Fitting a nanobody to a HicA family toxin

How can one binder satisfy a surface that mixes positive and negative side chains, oily patches and the backbone of a strand? That is the problem posed by this site on a type II toxin-antitoxin HicA family toxin from a Cloacimonadota bacterium. Every structure and binding outcome here is computed by a model, and none is measured.

Target: MSKKEKLLKKLRNNSINASELRTLLGKCGWLKDRTKGSHEQWYCDKLRYTLATHDNDLKLYVIKDFIEFLKGE

Starting nanobody: QVQLVETGGGLVQAGGSLRLSCAASGSTSSLFGGGWFRQAPGKEREFVATITFRGGSTYYADSVKGRFTISRDNGKNMVYLQMHSLKPEDTAIYYCAAGYNINRLSESDYDYWGQGTQVTVSS

Folding the sequences together gives this model.
């Protein structure tokens, strides 16, 4: 199982943390903008996601939204 | 370019109901989510509710949970806010918002805003 496939499984199981999400986003073609202070901006086409650089925990609604967006990967 | 237009505001007695509508036009096909914010006189604009267009995932401010319901239509061009059990503290200008940021809970997470519609709840 590829690292991308392992991370997608963690996402679907609500067990992914922020560090793992960063790795997954990179493998899905998301790009990170330069960080501004305590937050970093990720983007893919028009979509964006703002991530706090100090917090490794993800809020559940964020995980659920990524599950829906990344469905079919 | 997206334009948002709110309708459905008005004067209602406490305990009453209103349904707000938000019509989106323009390049709407890639929008991630829509939401409602409100601003009472002398206060900062505050989050009320949000919904994702694709999956219909909703979140509500604690102050409205159980009383307000956000929804969207199948065409992804309309967002609704059904308000029940209205209280005088719900009096505010209600703004529809839409955007591309997955975070969706803060004012800065939204790219497009409507002009607002007044909701006034009398005692």
């Amino acid at each position: 199982m590829s690292k991308k496939e392992k991370l997608l499984k963690k996402l679907r199981n609500n067990s992914i943390n922020a560090s793992e999400l960063r790795t997954l986003l990179g493998k899905c073609g998301w790009l990170k903008d330069r960080t501004k202070g305590s937050h970093e901006q990720w983007y893919c086409d028009k979509l964006r996601y703002t991530l706090a650089t100090h917090d490794n925990d993800l809020k559940l609604y964020v995980i659920k939204d990524f599950i829906e967006f990344l469905k079919g990967e | 370019q997206v334009q948002l237009v709110e309708t459905g505001g008005g004067l209602v007695q406490a305990g009453g109901s209103l349904r707000l509508s938000c019509a989106a036009s323009g390049s709407t096909s890639s929008l991630f989510g829509g939401g409602w914010f409100r601003q009472a006189p002398g206060k900062e604009r505050e989050f009320v509710a949000t919904i994702t267009f694709r999956g219909g995932s909703t979140y509500y401010a604690d102050s409205v949970k159980g009383r307000f319901t956000i929804s969207r239509d199948n065409g992804k061009n309309m967002v609704y806010l059904q308000m029940h059990s209205l209280k005088p503290e719900d009096t505010a200008i209600y703004y529809c918002a839409a955007g591309y940021n997955i975070n969706r809970l803060s004012e800065s997470d939204y790219d497009y805003w409507g002009q607002g519609t007044q909701v006034t709840v009398s005692s």

Numbering runs sequentially along each chain, without an antibody scheme. Substitutions are always in the binder, and each round is judged against the incumbent, the best design so far.

1. In CDR3, N101 rests on target R48 and hydrogen-bonds to T50, while D111 forms a salt bridge with R48. After N101H and D111E, does the binder hold the target more or less avidly? Apparently neither; predicted binding looks unchanged. H101 still meets R48, but the hydrogen bond and salt bridge disappear. A new contact between binder R104 and target Y61 may compensate. The starting design remains the incumbent.

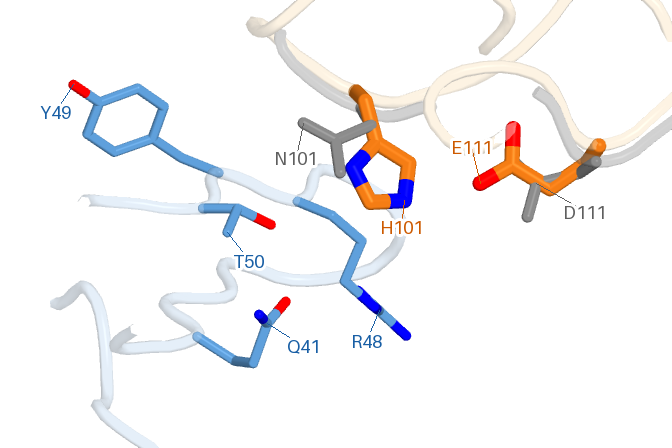
N101H and D111E near target R48 and T50, with old side chains gray, new ones orange and target residues blue. Throughout, dashed lines are the polar contacts of just the one model drawn; the text counts only contacts that most of the models share.

2. Is the binder improved by N101S, which shortens the residue touching target R48 and T50? It appears so in the model, and the substitution is kept. Serine gives up the T50 bond but stays against R48, while binder T52 and the S108 backbone gain hydrogen bonds to target E68 and R48, respectively. A smaller side chain may let the loop settle better.

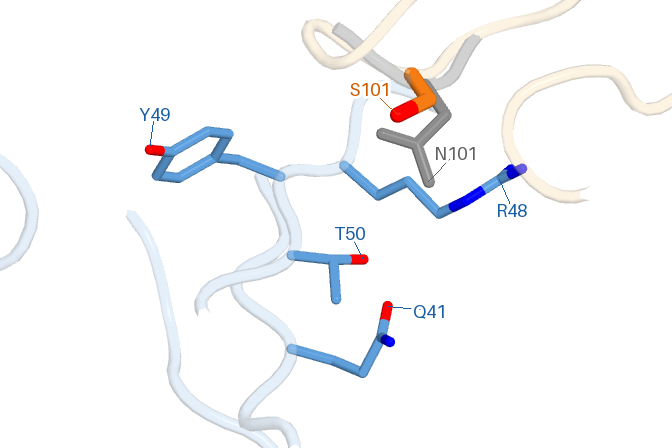
N101S with target R48, Y49 and T50.

3. S30 in CDR1 grazes target K46 and L47, and the backbone of binder S108 bonds to target R48. How do S30T and S108D change affinity? The prediction leaves it about level, so neither is kept. Both positions retain their contacts, as might be expected of a peripheral residue and a backbone bond.

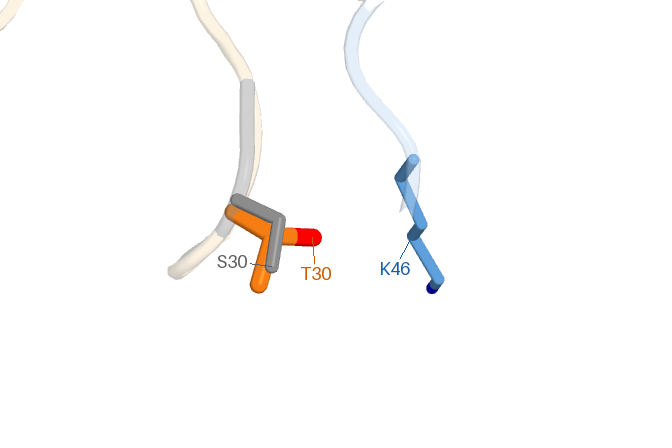
S30T beside target K46.

4. N103 in CDR3 lies against target Y49 and T50 and hydrogen-bonds to the T50 backbone. After N103Y, is binding more or less avid? Far less avid, the model suggests. Tyrosine reaches target Y61 and V62 too, but loses that bond, and binder hydrogen bonds to target E68 and R48 also go. The ring probably fits poorly where a compact amide sat.

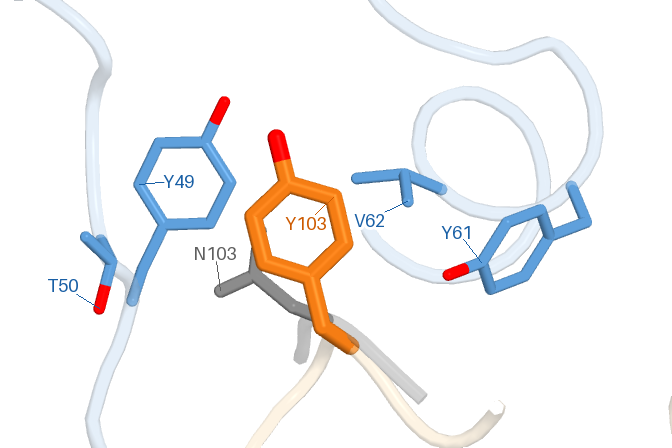
N103Y among target Y49, T50, Y61 and V62.

5. Y110 in CDR3 only brushes target R48. Is the binder improved by Y110D? It appears not; predicted binding worsens sharply, and no reliable complex emerges. So faint a contact cannot explain this, though the tyrosine may support the loop's own shape.

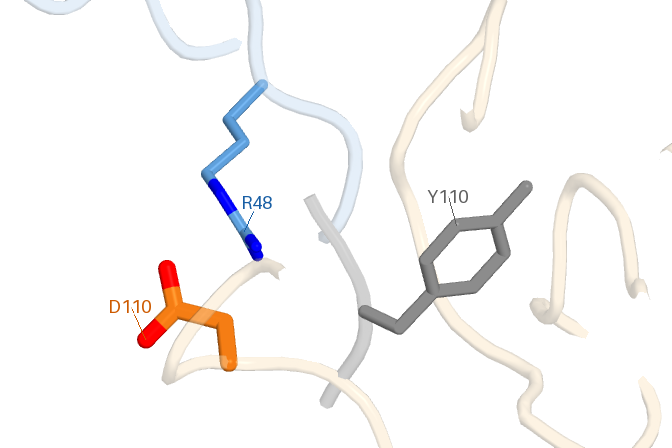
Y110D near target R48, laid onto the earlier design's pose.

6. I102 in CDR3 nestles against target W30, Y49 and F66 and pairs its backbone with that of R48. How does I102D change affinity? It is predicted to fall steeply. The model finds no convincing binding arrangement, probably because burying a carboxylate among aromatic rings strips away its water without supplying a partner.

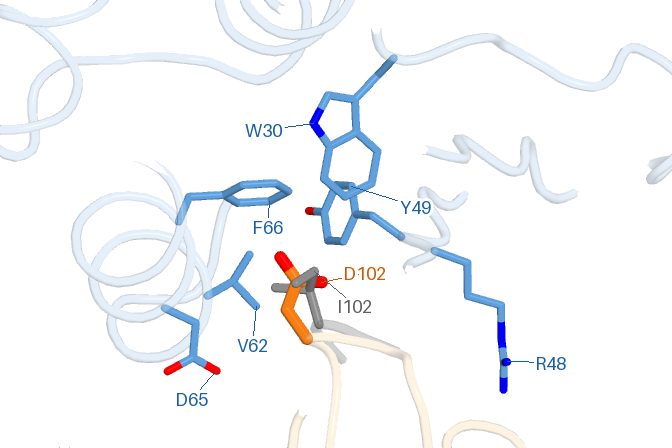
I102D, overlaid on the earlier pose, with target W30, Y49 and F66.

7. D109 in CDR3 has only a glancing contact with target R48. After D109F, is binding more or less avid? Apparently neither, as modelled. The ring finds target T50, but binder S101 and S108 lose their contacts with R48, so gain and loss may cancel. The incumbent stands.

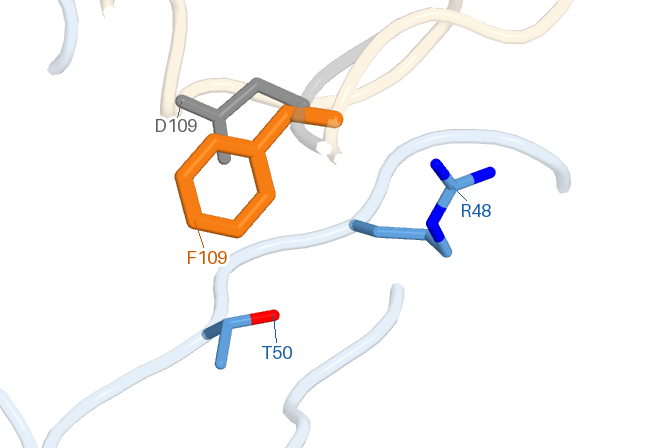
D109F with target R48 and T50.

8. F32 in CDR1 sits on target L47 and D65, and S57 in CDR2 skims D65 and E68. Is the binder improved by F32Y with S57L? The prediction says so, and both are carried forward. Y32 keeps the ring contacts and adds a hydrogen bond to D65, while L57 lies along target K64 and E68. Binder I102 also reaches D65, although the bonds from T52 and S108 lapse. Either substitution could account for the gain.

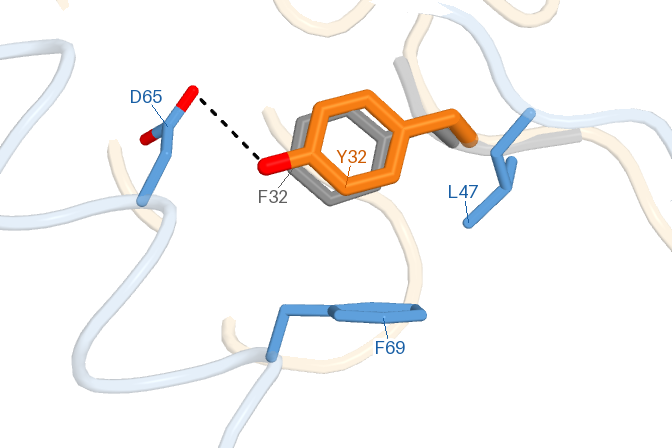
F32Y with target L47, D65 and F69.

9. Binder S101 rests on target R48. How does S101Q change affinity? It probably lowers it, by the model's estimate. Glutamine adds hydrogen bonds to target T50 and the Y49 backbone, yet binder Y100 loses touch with target L47. Accommodating the longer side chain may cost more than those bonds repay.

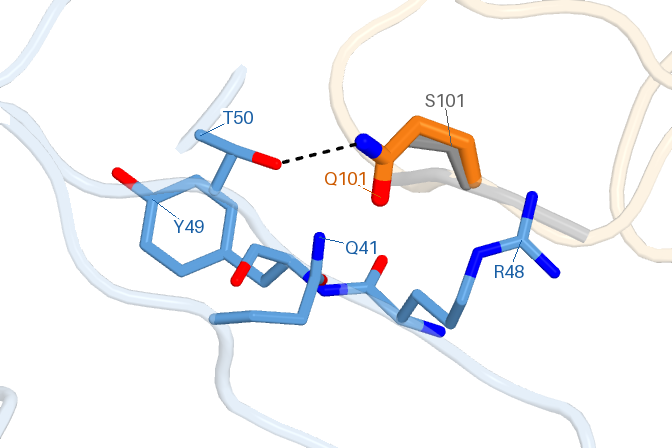
S101Q with target R48, Y49 and T50.

10. Binder N103 still touches target Y49 and bonds to the T50 backbone. After N103H, is binding more or less avid? Much less avid, according to the prediction. Histidine preserves these contacts and even bonds to target Y61, but binder Y32 and I102 lose their hydrogen bond and packing, respectively, with target D65. Since tyrosine also fares badly, ring bulk is a likelier culprit than the missing T50 bond alone.

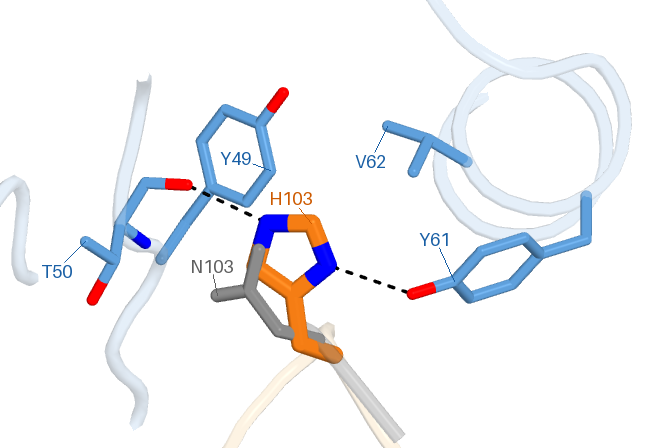
N103H among target Y49, T50, Y61 and V62.

11. Is the binder improved by S30I, at the position that skirts target K46 and L47? It appears not; computed binding hardly changes, and serine stays. Isoleucine does settle against K46, but covering a flexible lysine at the rim probably earns little.

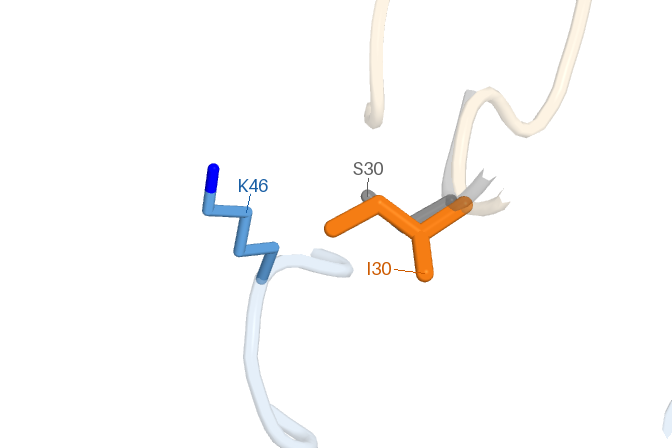
S30I beside target K46.

12. G55 in CDR2 makes only faint contact with target E68. How does G55I change affinity? It is expected to lower it. Isoleucine lies against E68, but an oily group offers a carboxylate little, and the loop may need glycine's backbone freedom.

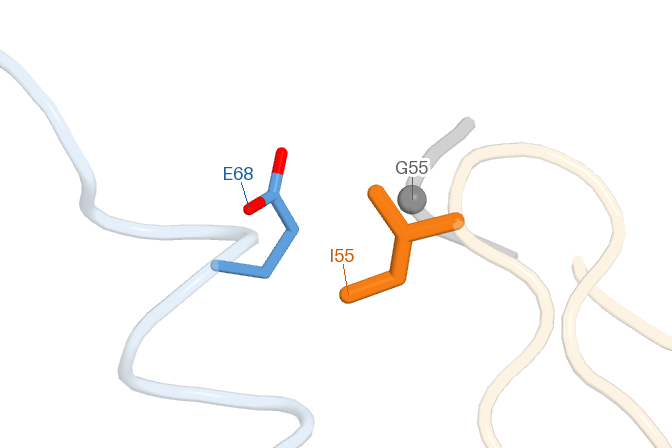
G55I beside target E68.

13. Y100 in CDR3 covers target K46 and L47 and pairs its backbone with R48, while binder N103 bonds to the target's T50 backbone. After Y100P and N103Q, is binding more or less avid? Far less avid, the model indicates. No dependable complex forms. Both substitutions alter residues along the target strand, and this round cannot divide the blame.

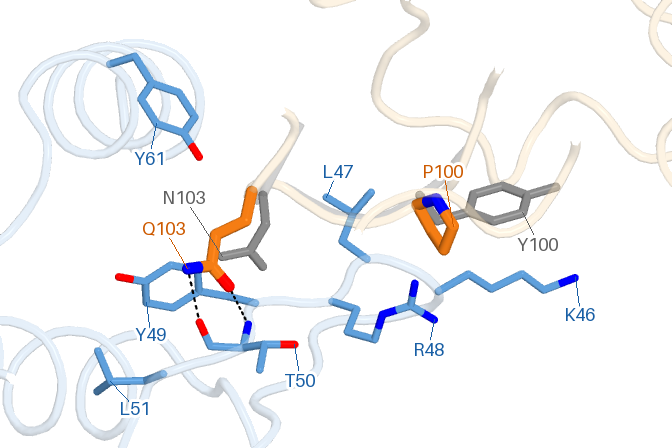
Y100P and N103Q along target K46 to L51, with Y61.

14. Binder S101 touches target R48, and L105 in CDR3 leans on target Y61. Is the binder improved by S101I with L105N? It appears not; predicted binding deteriorates severely, and the binder's placement becomes uncertain. Crowding at 101, loss of an oily contact at 105, or both could be responsible.

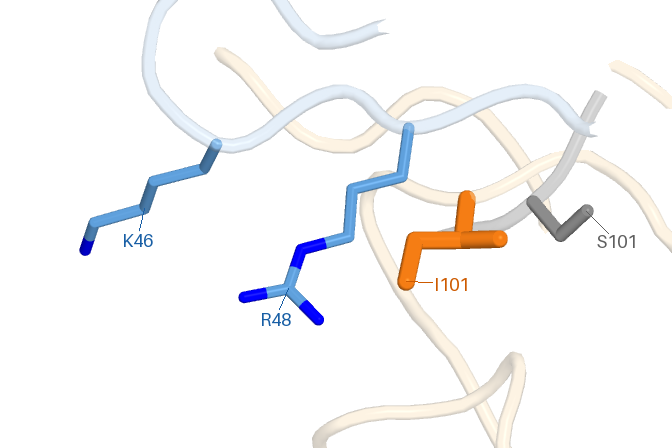
S101I near target K46 and R48.

15. Binder D109 is still only marginally in touch with target R48. How does D109N change affinity? The model expects it to rise, and this design becomes the incumbent. The N109 backbone bonds to R48, although binder I102 slips from target W30 and D65. Phenylalanine also removes the charge without benefit, so the small amide may specifically favor a useful loop shape.

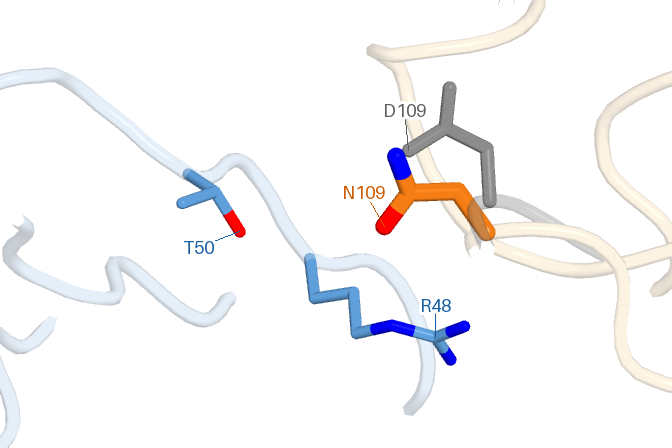
D109N with target R48 and T50.

16. Binder Y100 now rests on target K46 and keeps its backbone pairing with R48. After Y100P alone, is binding more or less avid? Less avid, the prediction suggests. The pairing survives, but position 100 no longer covers K46, and binder S101 and N109 lose R48. The tyrosine ring probably helps seat this stretch of loop.

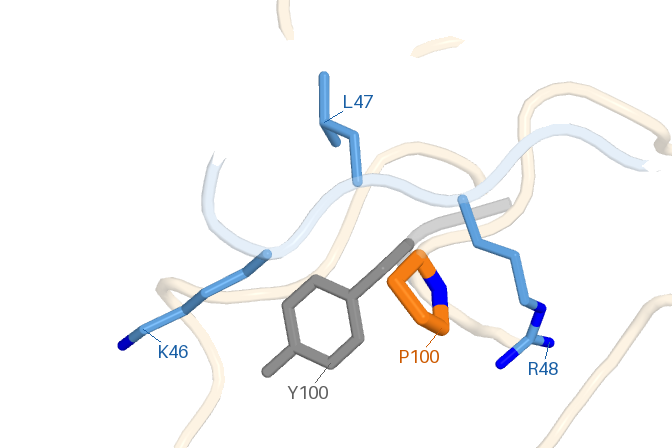
Y100P with target K46, L47 and R48.

17. Binder I102 touches target Y49 and F66 and pairs with the R48 backbone. Is the binder improved by I102F? It appears so in the model, and the substitution is kept. Phenylalanine retains those contacts and extends to target W30, L47, D65 and F69. It likely fills an aromatic pocket that isoleucine only partly occupies and aspartate cannot suit.

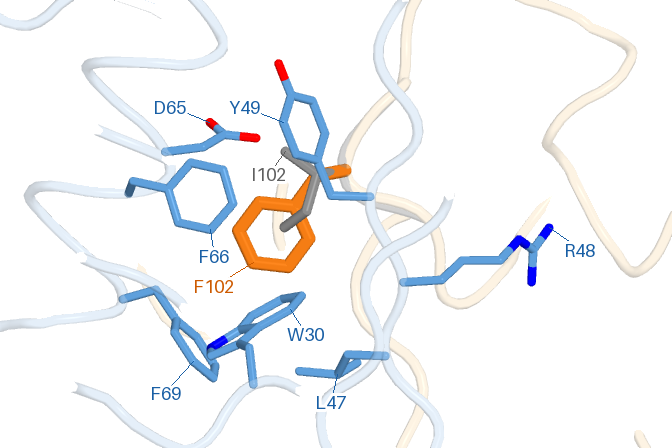
I102F among target W30, L47, Y49, D65, F66 and F69.

18. In this incumbent, Y100 lies over target K46 and L47, its backbone paired with R48. How does Y100I change affinity? Predicted affinity drops drastically, with no trustworthy complex. Taken with proline, this suggests that the flat tyrosine ring supplies something an aliphatic side chain cannot.

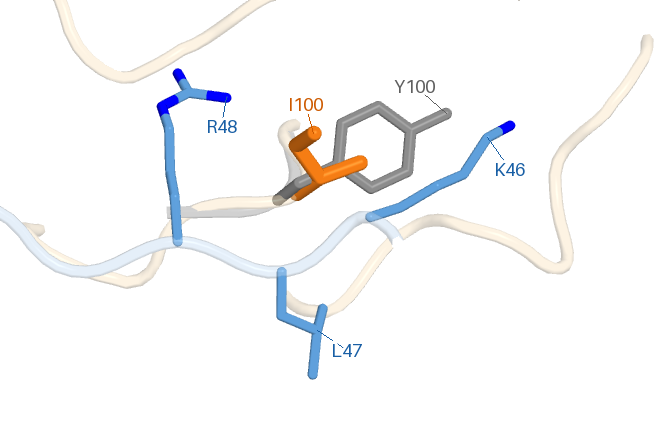
Y100I, placed on the earlier pose, with target K46, L47 and R48.

19. T52 in CDR2 just reaches target D65. After T52I, is binding more or less avid? Far less avid, as computed, and the model cannot place the binder with confidence. The slight contact does not explain this; threonine's hydroxyl or smaller size may matter to the surrounding loops.

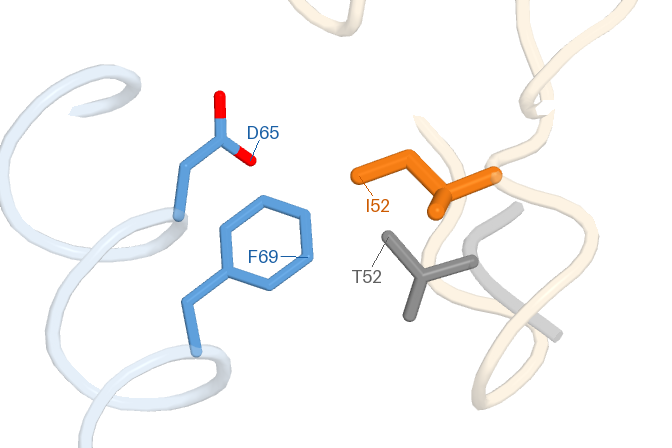
T52I near target D65 and F69.

The best design is the one from round 17. It carries F32Y, S57L, N101S, I102F and D109N, and is predicted to bind far better than the starting nanobody, with a confidently modelled interface.

Final nanobody: QVQLVETGGGLVQAGGSLRLSCAASGSTSSLYGGGWFRQAPGKEREFVATITFRGGLTYYADSVKGRFTISRDNGKNMVYLQMHSLKPEDTAIYYCAAGYSFNRLSESNYDYWGQGTQVTVSS

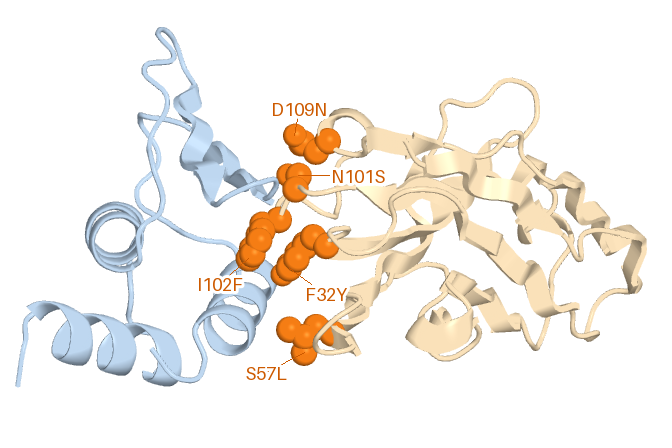
The whole final complex, target pale blue and binder pale orange, with side chains that differ from the start as orange spheres.

What, then, does this target want? The predictions favor a CDR3 laid along the target strand, with backbone bonds from binder 100 and 102 to target R48. They favor tyrosine at 100 over target K46 and L47, a small serine at 101, phenylalanine at 102 in the aromatic pocket, and asparagine at 103 against the target's T50 backbone. Asparagine also suits binder 109, near target R48.

On the helical side, binder Y32 and R104 give target D65 polar partners, L57 covers target E68, and Y59 and L105 rest on target Y61. Of these, Y32 and L57 are supported only as a pair, and the others are never varied alone.

The predictions argue against a buried acid at binder 102, rings at 103, glutamine at 101, and proline or isoleucine at 100. They also favor keeping binder T52, G55 and Y110, although these hardly touch the target. Extra contacts alone are a poor guide, since several substitutions add them while predicted binding stays level or falls.